# Substitutions in a minibinder against a KEOPS complex subunit

Target, a KEOPS complex subunit from Euryarchaeota: MYRIKVKLSFFFNSEKTAEAYYNGIYVDNKPFKGTSISTRIYKETLEVESESESIGTLKNTVDDIIACVEAIRKTLVL

Starting binder, 75 residues: SPPWRTVGPHWARPAGQRVLFPVLRRFLRDLEDALDRGDDAAVDRAYEDFRRAPPERPSAPPIDGVLVEVEFRQD

The two are predicted to dock like this:
């Protein structure tokens, strides 16, 4: 049996921007088919980590995180 | 529980540029395929491909960079 964990560390150009992304990310930390998501922020860095026993589920979770980050970026840049 | 194996780190480009996390996406696809087949050699190749992948370009503002770390554990 395998477990896989992906951590994405986003380094922003300011603490204010990192906080905006942190507040804009919707994190569901409930286990679902052995998958969890956690989000942490420290200064200019946003860490999003997902752990799963299912690579398929992890792939979908990572795609959702990326889409959320992209949506926030478009909102803040515009 | 057994210790985590690190498969990264890898610097990656975020969304909005059409090509996002191609190294990570390829690794996850290849790993899933290998595990579905029970092909341990293919698992090892996926690890090596990810570990050897060159760093991707830094992200554009307001994101200065994204570090991708993958860890794997066998129970």
């Amino acid at each position: 049996m395998y477990r896989i964990k992906v951590k994405l560390s986003f380094f922003f150009n300011s603490e204010k921007t990192a906080e905006a992304y942190y507040n804009g990310i919707y994190v569901d930390n409930k286990p679902f088919k052995g998958t969890s998501i956690s989000t942490r922020i420290y200064k200019e860095t946003l860490e999003v980590e997902s752990e799963s026993e299912s690579i398929g589920t992890l792939k979908n979770t990572v795609d959702d995180i990326i889409a959320c980050v992209e949506a926030i970026r478009k909102t803040l840049v515009l | 529980s057994p210790p985590w194996r690190t498969v990264g780190p890898h610097w990656a480009r975020p969304a909005g540029q059409r090509v996002l996390f191609p190294v990570l996406r390829r690794f996850l696809r290849d790993l899933e395929d290998a595990l579905d087949r029970g092909d341990d050699a293919a698992v090892d190749r996926a690890y090596e491909d990810f570990r050897r992948a060159p760093p991707e370009r830094p992200s554009a503002p307001p994101i200065d960079g994204v570090l991708v770390e993958v860890e794997f554990r066998q129970d």

In the starting complex, the binder's second strand pairs backbone to backbone with the target strand spanning M1 to F11. The binder's first helix lies against target strand residues Y2, V6 and L8 and target helix residues I55, K59, D63 and I66. All structures are computer models, and all effects on binding are predicted from them, not measured. Each mutant is built on and compared with the template, the best design at that point.

## H10->R, Q17->E, I63->K

Predicted affinity increases over the starting binder following H10->R, Q17->E and I63->K. In the first helix, E17 forms a salt bridge with target R73, where glutamine had no stable partner. Loop residue 63 gives up its packing against target F12, and position 10 stays off the interface. The new charge pair is the likeliest benefit, although it is not tested alone. This mutant becomes the template.

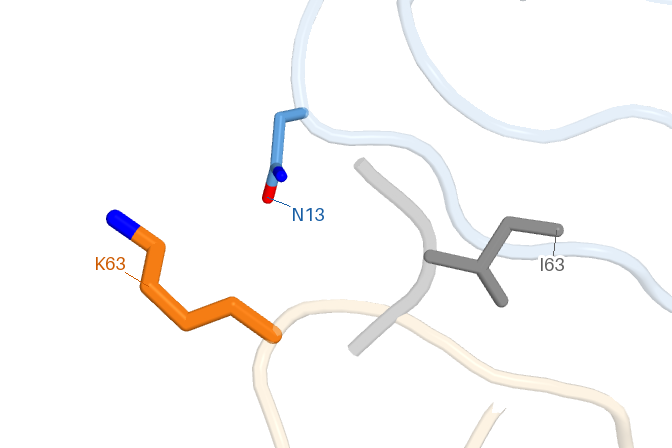
I63->K near target N13, with the old binder overlaid on the new pose; in close-ups the old side chain is gray, the new one orange and target residues blue. In every panel, a dashed line is a polar contact in that particular model; the discussion ignores those that don't recur across predictions.

## P22->S, L35->F

Provided P22->S and L35->F are present, the binder's hold is predicted to tighten. The larger F35 keeps leucine's contact with target Y2 and also reaches target I55. Position 22 has no lasting contact in either form, but removing proline may steady the first helix. Either could contribute, and both are carried forward.

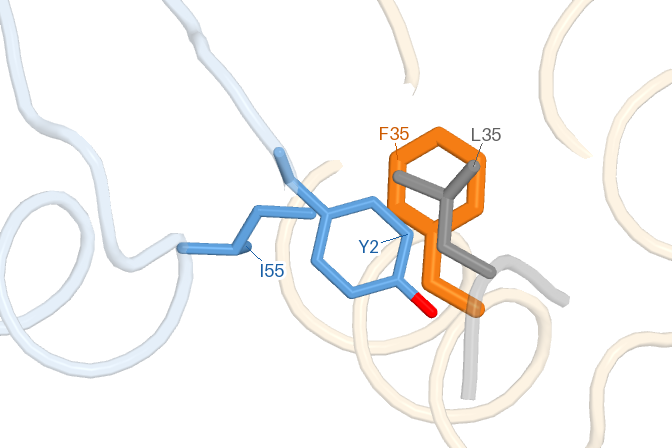
L35->F with target Y2 and I55.

## R29->D, L67->S, E71->D, F72->D

With R29->D, L67->S, E71->D and F72->D, the modelled complex seems more loosely bound. Helix residue D29 gains a salt bridge to target K59, but the shorter D71 loses the one to target K5. Along the strand, S67 and D72 still meet target F11 and I4, respectively, and polar groups probably suit these hydrophobic partners less well. The template is kept.

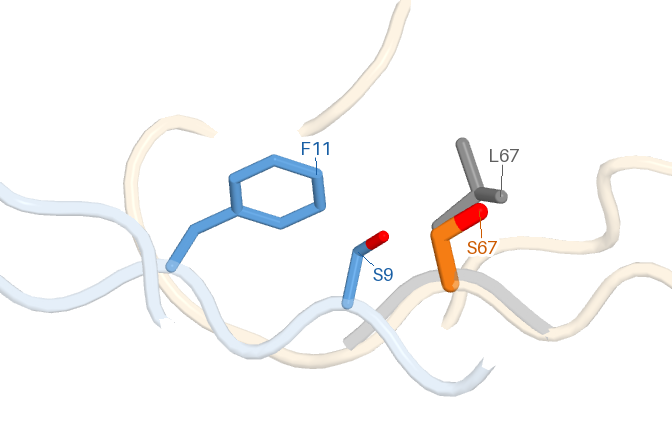
L67->S with target S9 and F11.

## W4->Y, G65->A, L67->E, R73->D

With W4->Y, G65->A, L67->E and R73->D in place, the model suggests plausibly weaker binding. Loop residue 4 no longer rests on target R3, I4 and K5, and side chain 67 shifts from target F11 to S9. Strand pairing persists, and D73 turns a like-charge approach to target R3 into a salt bridge, apparently without offsetting the other changes. None is adopted.

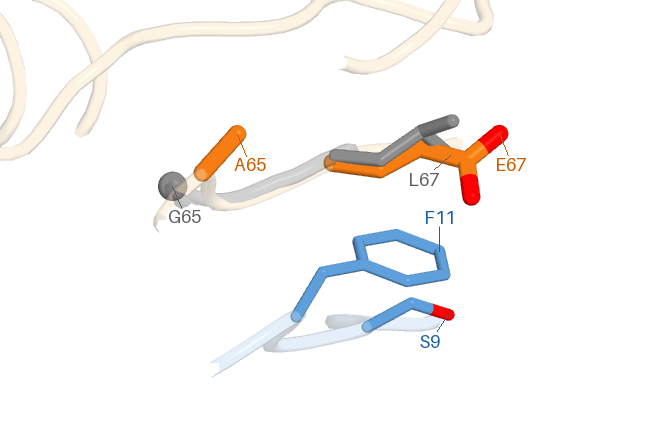
L67->E and G65->A with target S9 and F11.

## R25->K, G65->Y, R73->S

Computed affinity decreases relative to the template following R25->K, G65->Y and R73->S. K25 still touches target I66 but loses the salt bridge to target D63, perhaps because lysine lacks arginine's reach and broad charged group. Y65 adds packing on target F11, and S73 keeps its backbone hydrogen bond to target R3. The lost bridge is the most visible cost, and the template stands.

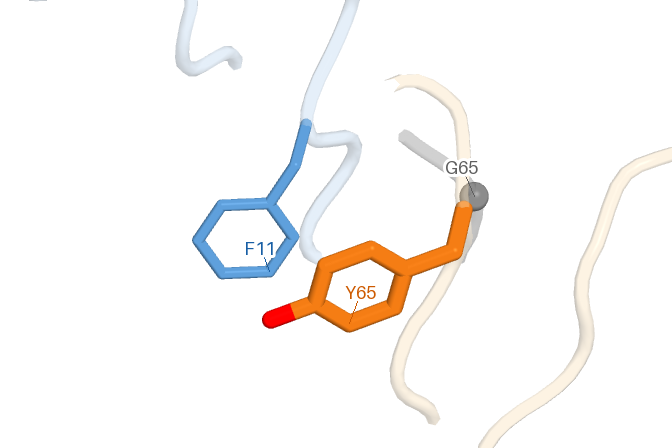
G65->Y with target F11.

## F21->Y, R25->V, F35->L, E69->A

When F21->Y, R25->V, F35->L and E69->A are present, the binder's hold is expected to loosen greatly. The mutant cannot be placed reliably on the target, so its contacts are unknown. In the template, F21 lies against target F10 and I66, and R25 pairs with target D63. Adding a hydroxyl at that hydrophobic patch while removing the neighboring charge could be damaging, but the four effects cannot be separated. The mutant is dropped.

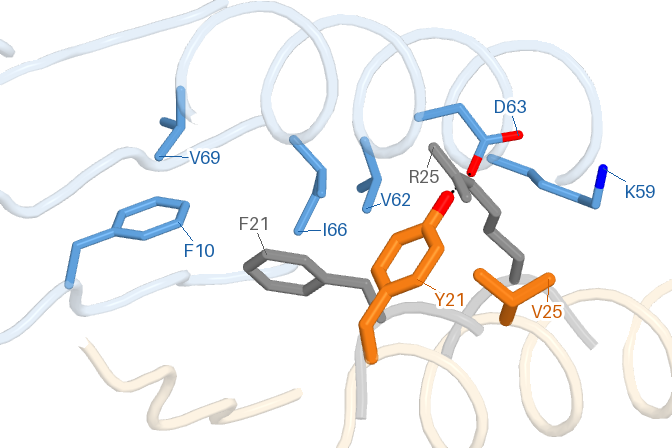
F21->Y and R25->V with target F10, K59, V62, D63, I66 and V69.

## L24->M, E32->F, D36->Y

With L24->M, E32->F and D36->Y, the predicted complex seems far more loosely bound. Residue 24 moves from target V62 to I66, Y36 reaches target I55, and F32 contacts target V6, I55, L58 and K59. However, position 32 loses its salt bridge to target K59 and its hydrogen bond to the target G56 backbone, and binder R25 parts from target D63. The bulkier side chains may displace the helix. The template is unchanged.

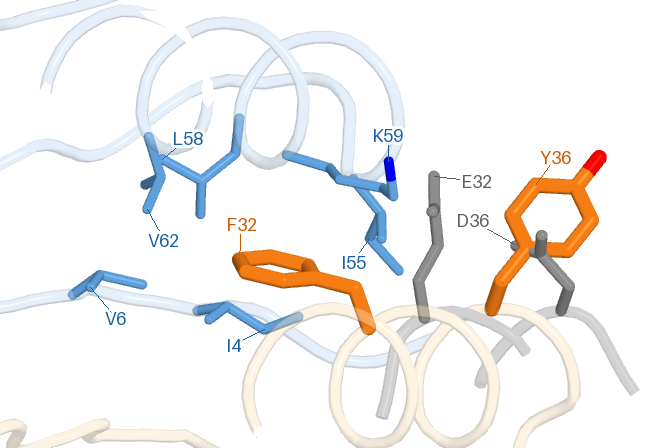
E32->F and D36->Y with target I4, V6, I55, L58, K59 and V62, with the old binder overlaid on the new pose.

## F21->A, F35->A

Carrying F21->A and F35->A, the binder plausibly binds worse, according to the model. A21 keeps target I66 but loses F10, while A35 keeps target Y2 but loses I55. Methyl groups probably leave the helix face underfilled, despite new contacts elsewhere. The template keeps both rings.

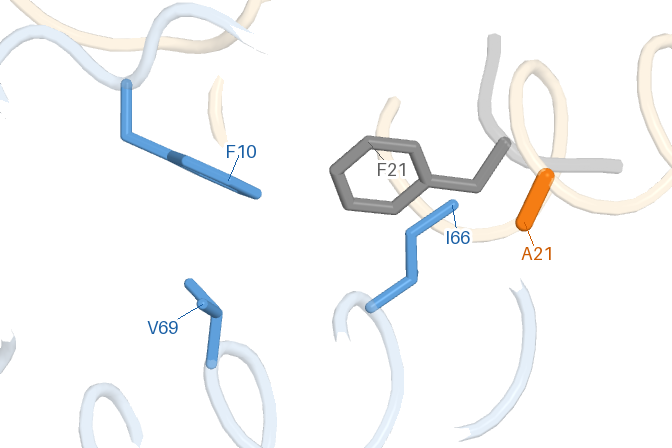
F21->A with target F10, I66 and V69.

## V66->T, E71->R

Predicted affinity is roughly maintained following V66->T and E71->R. Threonine, similar in shape to valine, still sits against target F10. R71 loses the salt bridge to target K5 but preserves the backbone hydrogen bond, suggesting that this charge pair is dispensable. Neither substitution is carried forward.

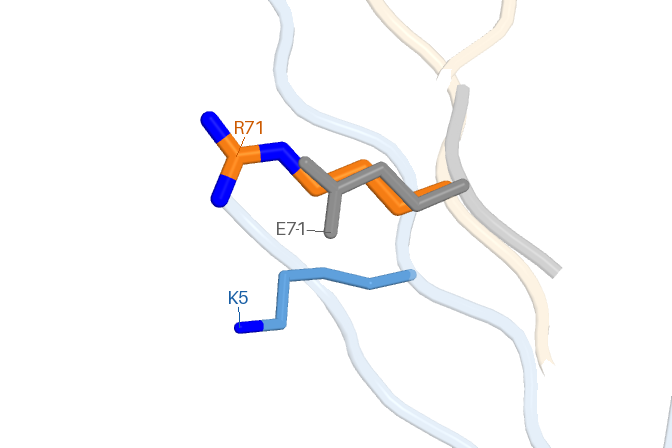
E71->R with target K5.

## W4->Y, F35->N

Provided W4->Y and F35->N are present, the binder's hold is expected to stay about the same. Y4 only grazes target R3 and E51, whereas tryptophan covered target R3, I4 and K5. N35 still contacts target Y2 and I55. Binder V43 and F72 gain contact with target Y2, which may compensate for the smaller side chains. The template is retained.

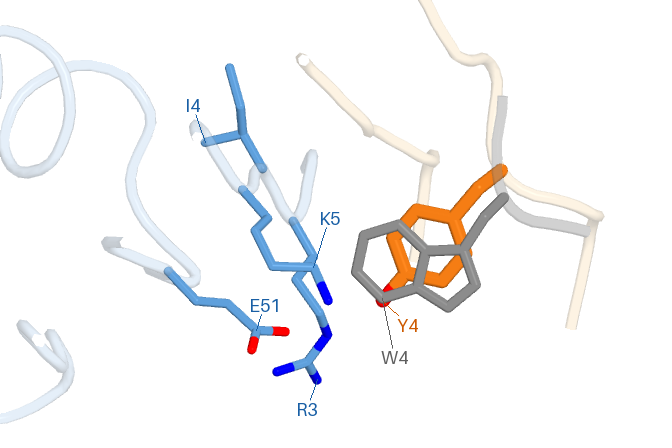
W4->Y with target R3, I4, K5 and E51.

## P9->V, E32->R, F35->L, E69->K

With P9->V, E32->R, F35->L and E69->K, the modelled complex seems more tightly bound. R32 lies on target I55 and G56, giving up glutamate's hydrogen bond and replacing its salt bridge with a like charge near target K59. L35 retains target Y2 and I55, K69 keeps the backbone bond to target K7, and position 9 remains off the interface.

Elsewhere, binder L24, R29 and L31 gain packing on target V6, K59 and I4, respectively, while binder L28 and V70 lose some. The helix may settle more favorably, but the contacts do not clearly explain the gain. This mutant becomes the template.

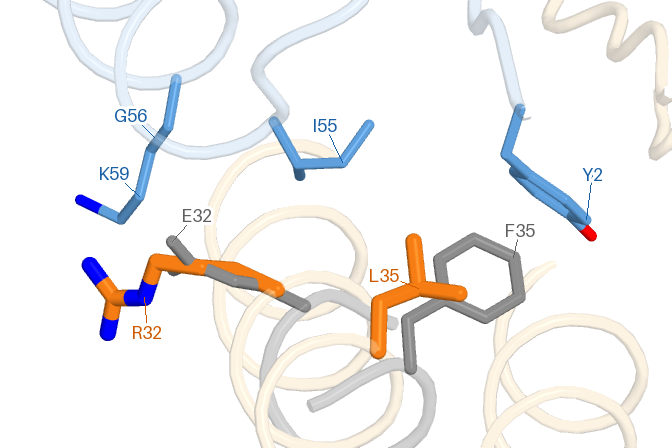
E32->R and F35->L with target Y2, I55, G56 and K59.

## Y47->L, V70->Q

With Y47->L and V70->Q in place, much weaker binding is the plausible prediction. Strand residue V70 only brushes target I4, K5 and V6, whereas Q70 brings a polar side chain against target V6. In the second helix, residue 47 has marginal target contact before and after. Burying an amide or disturbing the binder's own core could explain the loss. The template stands.

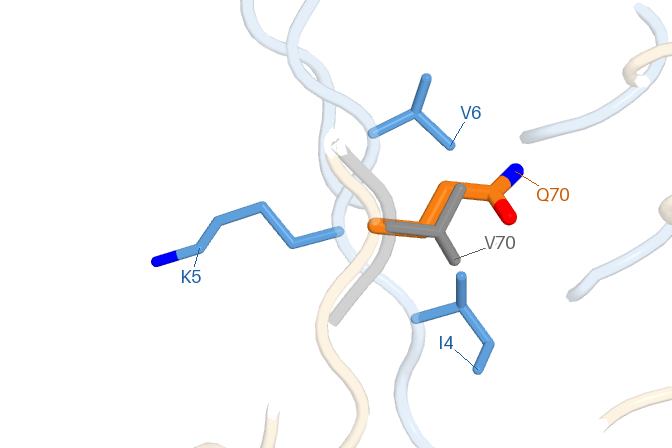
V70->Q with target I4, K5 and V6.

## R32->K, L67->I, K69->G, V70->D

Computed affinity decreases sharply following R32->K, L67->I, K69->G and V70->D. No dependable bound structure emerges, so any explanation rests on the template, where residues 67 and 69 pair with target S9 and K7. Flexible glycine may weaken this strand, and D70 would put a charge near hydrophobic target I4 and V6. None is adopted.

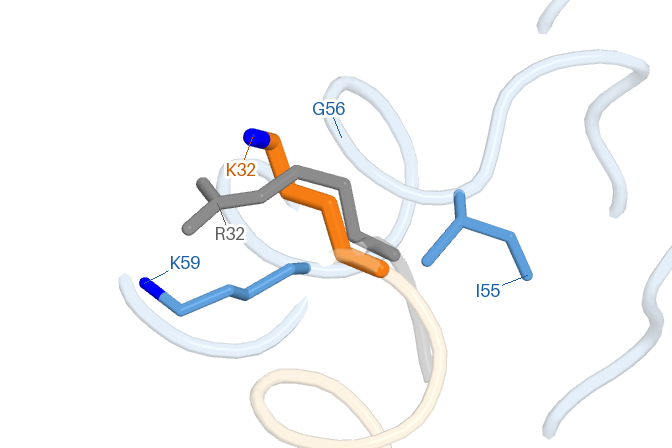
R32->K with target I55, G56 and K59.

## W4->Y, L28->A

When W4->Y and L28->A are present, the binder's hold is predicted to loosen greatly. Y4 loses target I4 but adds a hydrogen bond to target E51. Helix residue 28 keeps target V62 and trades target K59 for L58, while binder R29 also leaves K59. Because W4->Y is tolerated alongside F35->N on the previous template, the loss of leucine's bulk is the likelier cause. The template is kept.

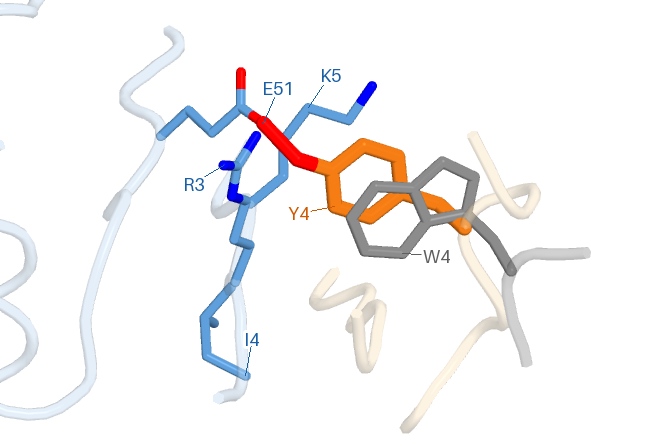
W4->Y with target R3, I4, K5 and E51.

## G65->A, K69->E, R73->F

With G65->A, K69->E and R73->F, the computed complex seems more loosely bound. The positions keep their backbone bonds to target F11, K7 and R3, and F73 packs against R3 without arginine's repulsion, so the contacts do not account for the decline. Glycine may allow a favorable backbone shape where the strand begins. The mutant is dropped.

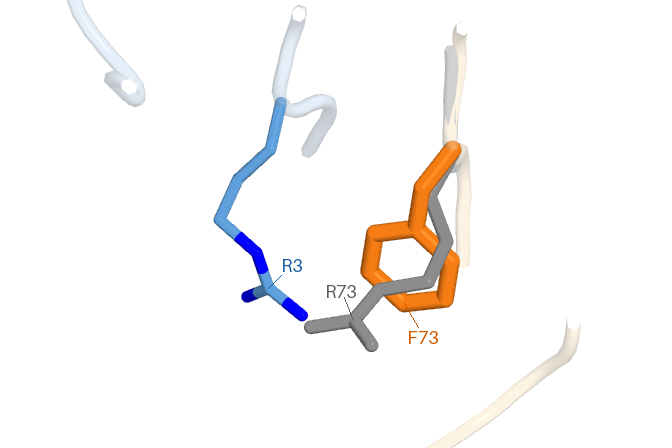
R73->F with target R3.

## L67->Q, R73->L

With L67->Q and R73->L in place, the model suggests plausibly unchanged binding. Backbone bonds to target S9 and R3 persist, and L73 replaces the like-charge approach to R3 with packing. These positions appear to contribute mainly through their backbones. The template is retained.

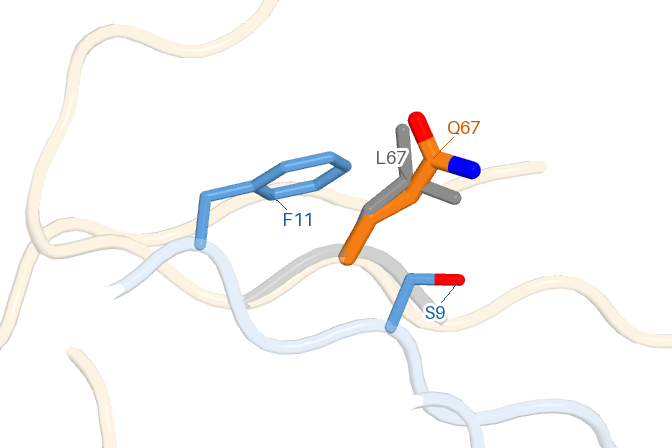
L67->Q with target S9 and F11.

## The final design and what the target favors

The best design carries P9->V, H10->R, Q17->E, P22->S, E32->R, I63->K and E69->K, with position 35 back at leucine. It is predicted to bind far better than the starting binder, and its interface is modelled with confidence.

Final binder: SPPWRTVGVRWARPAGERVLFSVLRRFLRDLRDALDRGDDAAVDRAYEDFRRAPPERPSAPPKDGVLVKVEFRQD

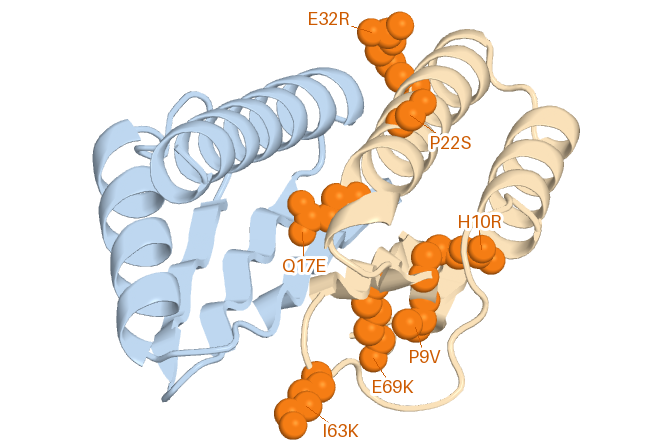
The final complex, with the target pale blue, the binder pale orange and side chains that differ from the start as orange spheres.

Since every mutant combines substitutions, preferences at single positions are inferences. The predictions favor a binder strand that pairs with the target through the backbones of residues 65, 67, 69, 71, 73 and 75. Side chains at 67, 71 and 73 tolerate some variety, whereas every mutant replacing G65 or making V70 polar fares worse.

On the binder's first helix, the predictions favor phenylalanine at 21 and leucines at 24, 28 and 31, covering the hydrophobic surface between the target's strand and helix. Beside these, they favor glutamate at 17 for target R73 and arginine at 25 for target D63. Binder position 35 accepts leucine, phenylalanine or asparagine, and tryptophan at 4 contacts the target strand more consistently than tyrosine.

The predictions argue against shrinking binder F21 or L28 to alanine, crowding positions 32 and 36 with aromatic rings, and placing polar or charged groups at 70 or 72, near target I4 and V6. Added salt bridges or packing do not reliably make up for such changes.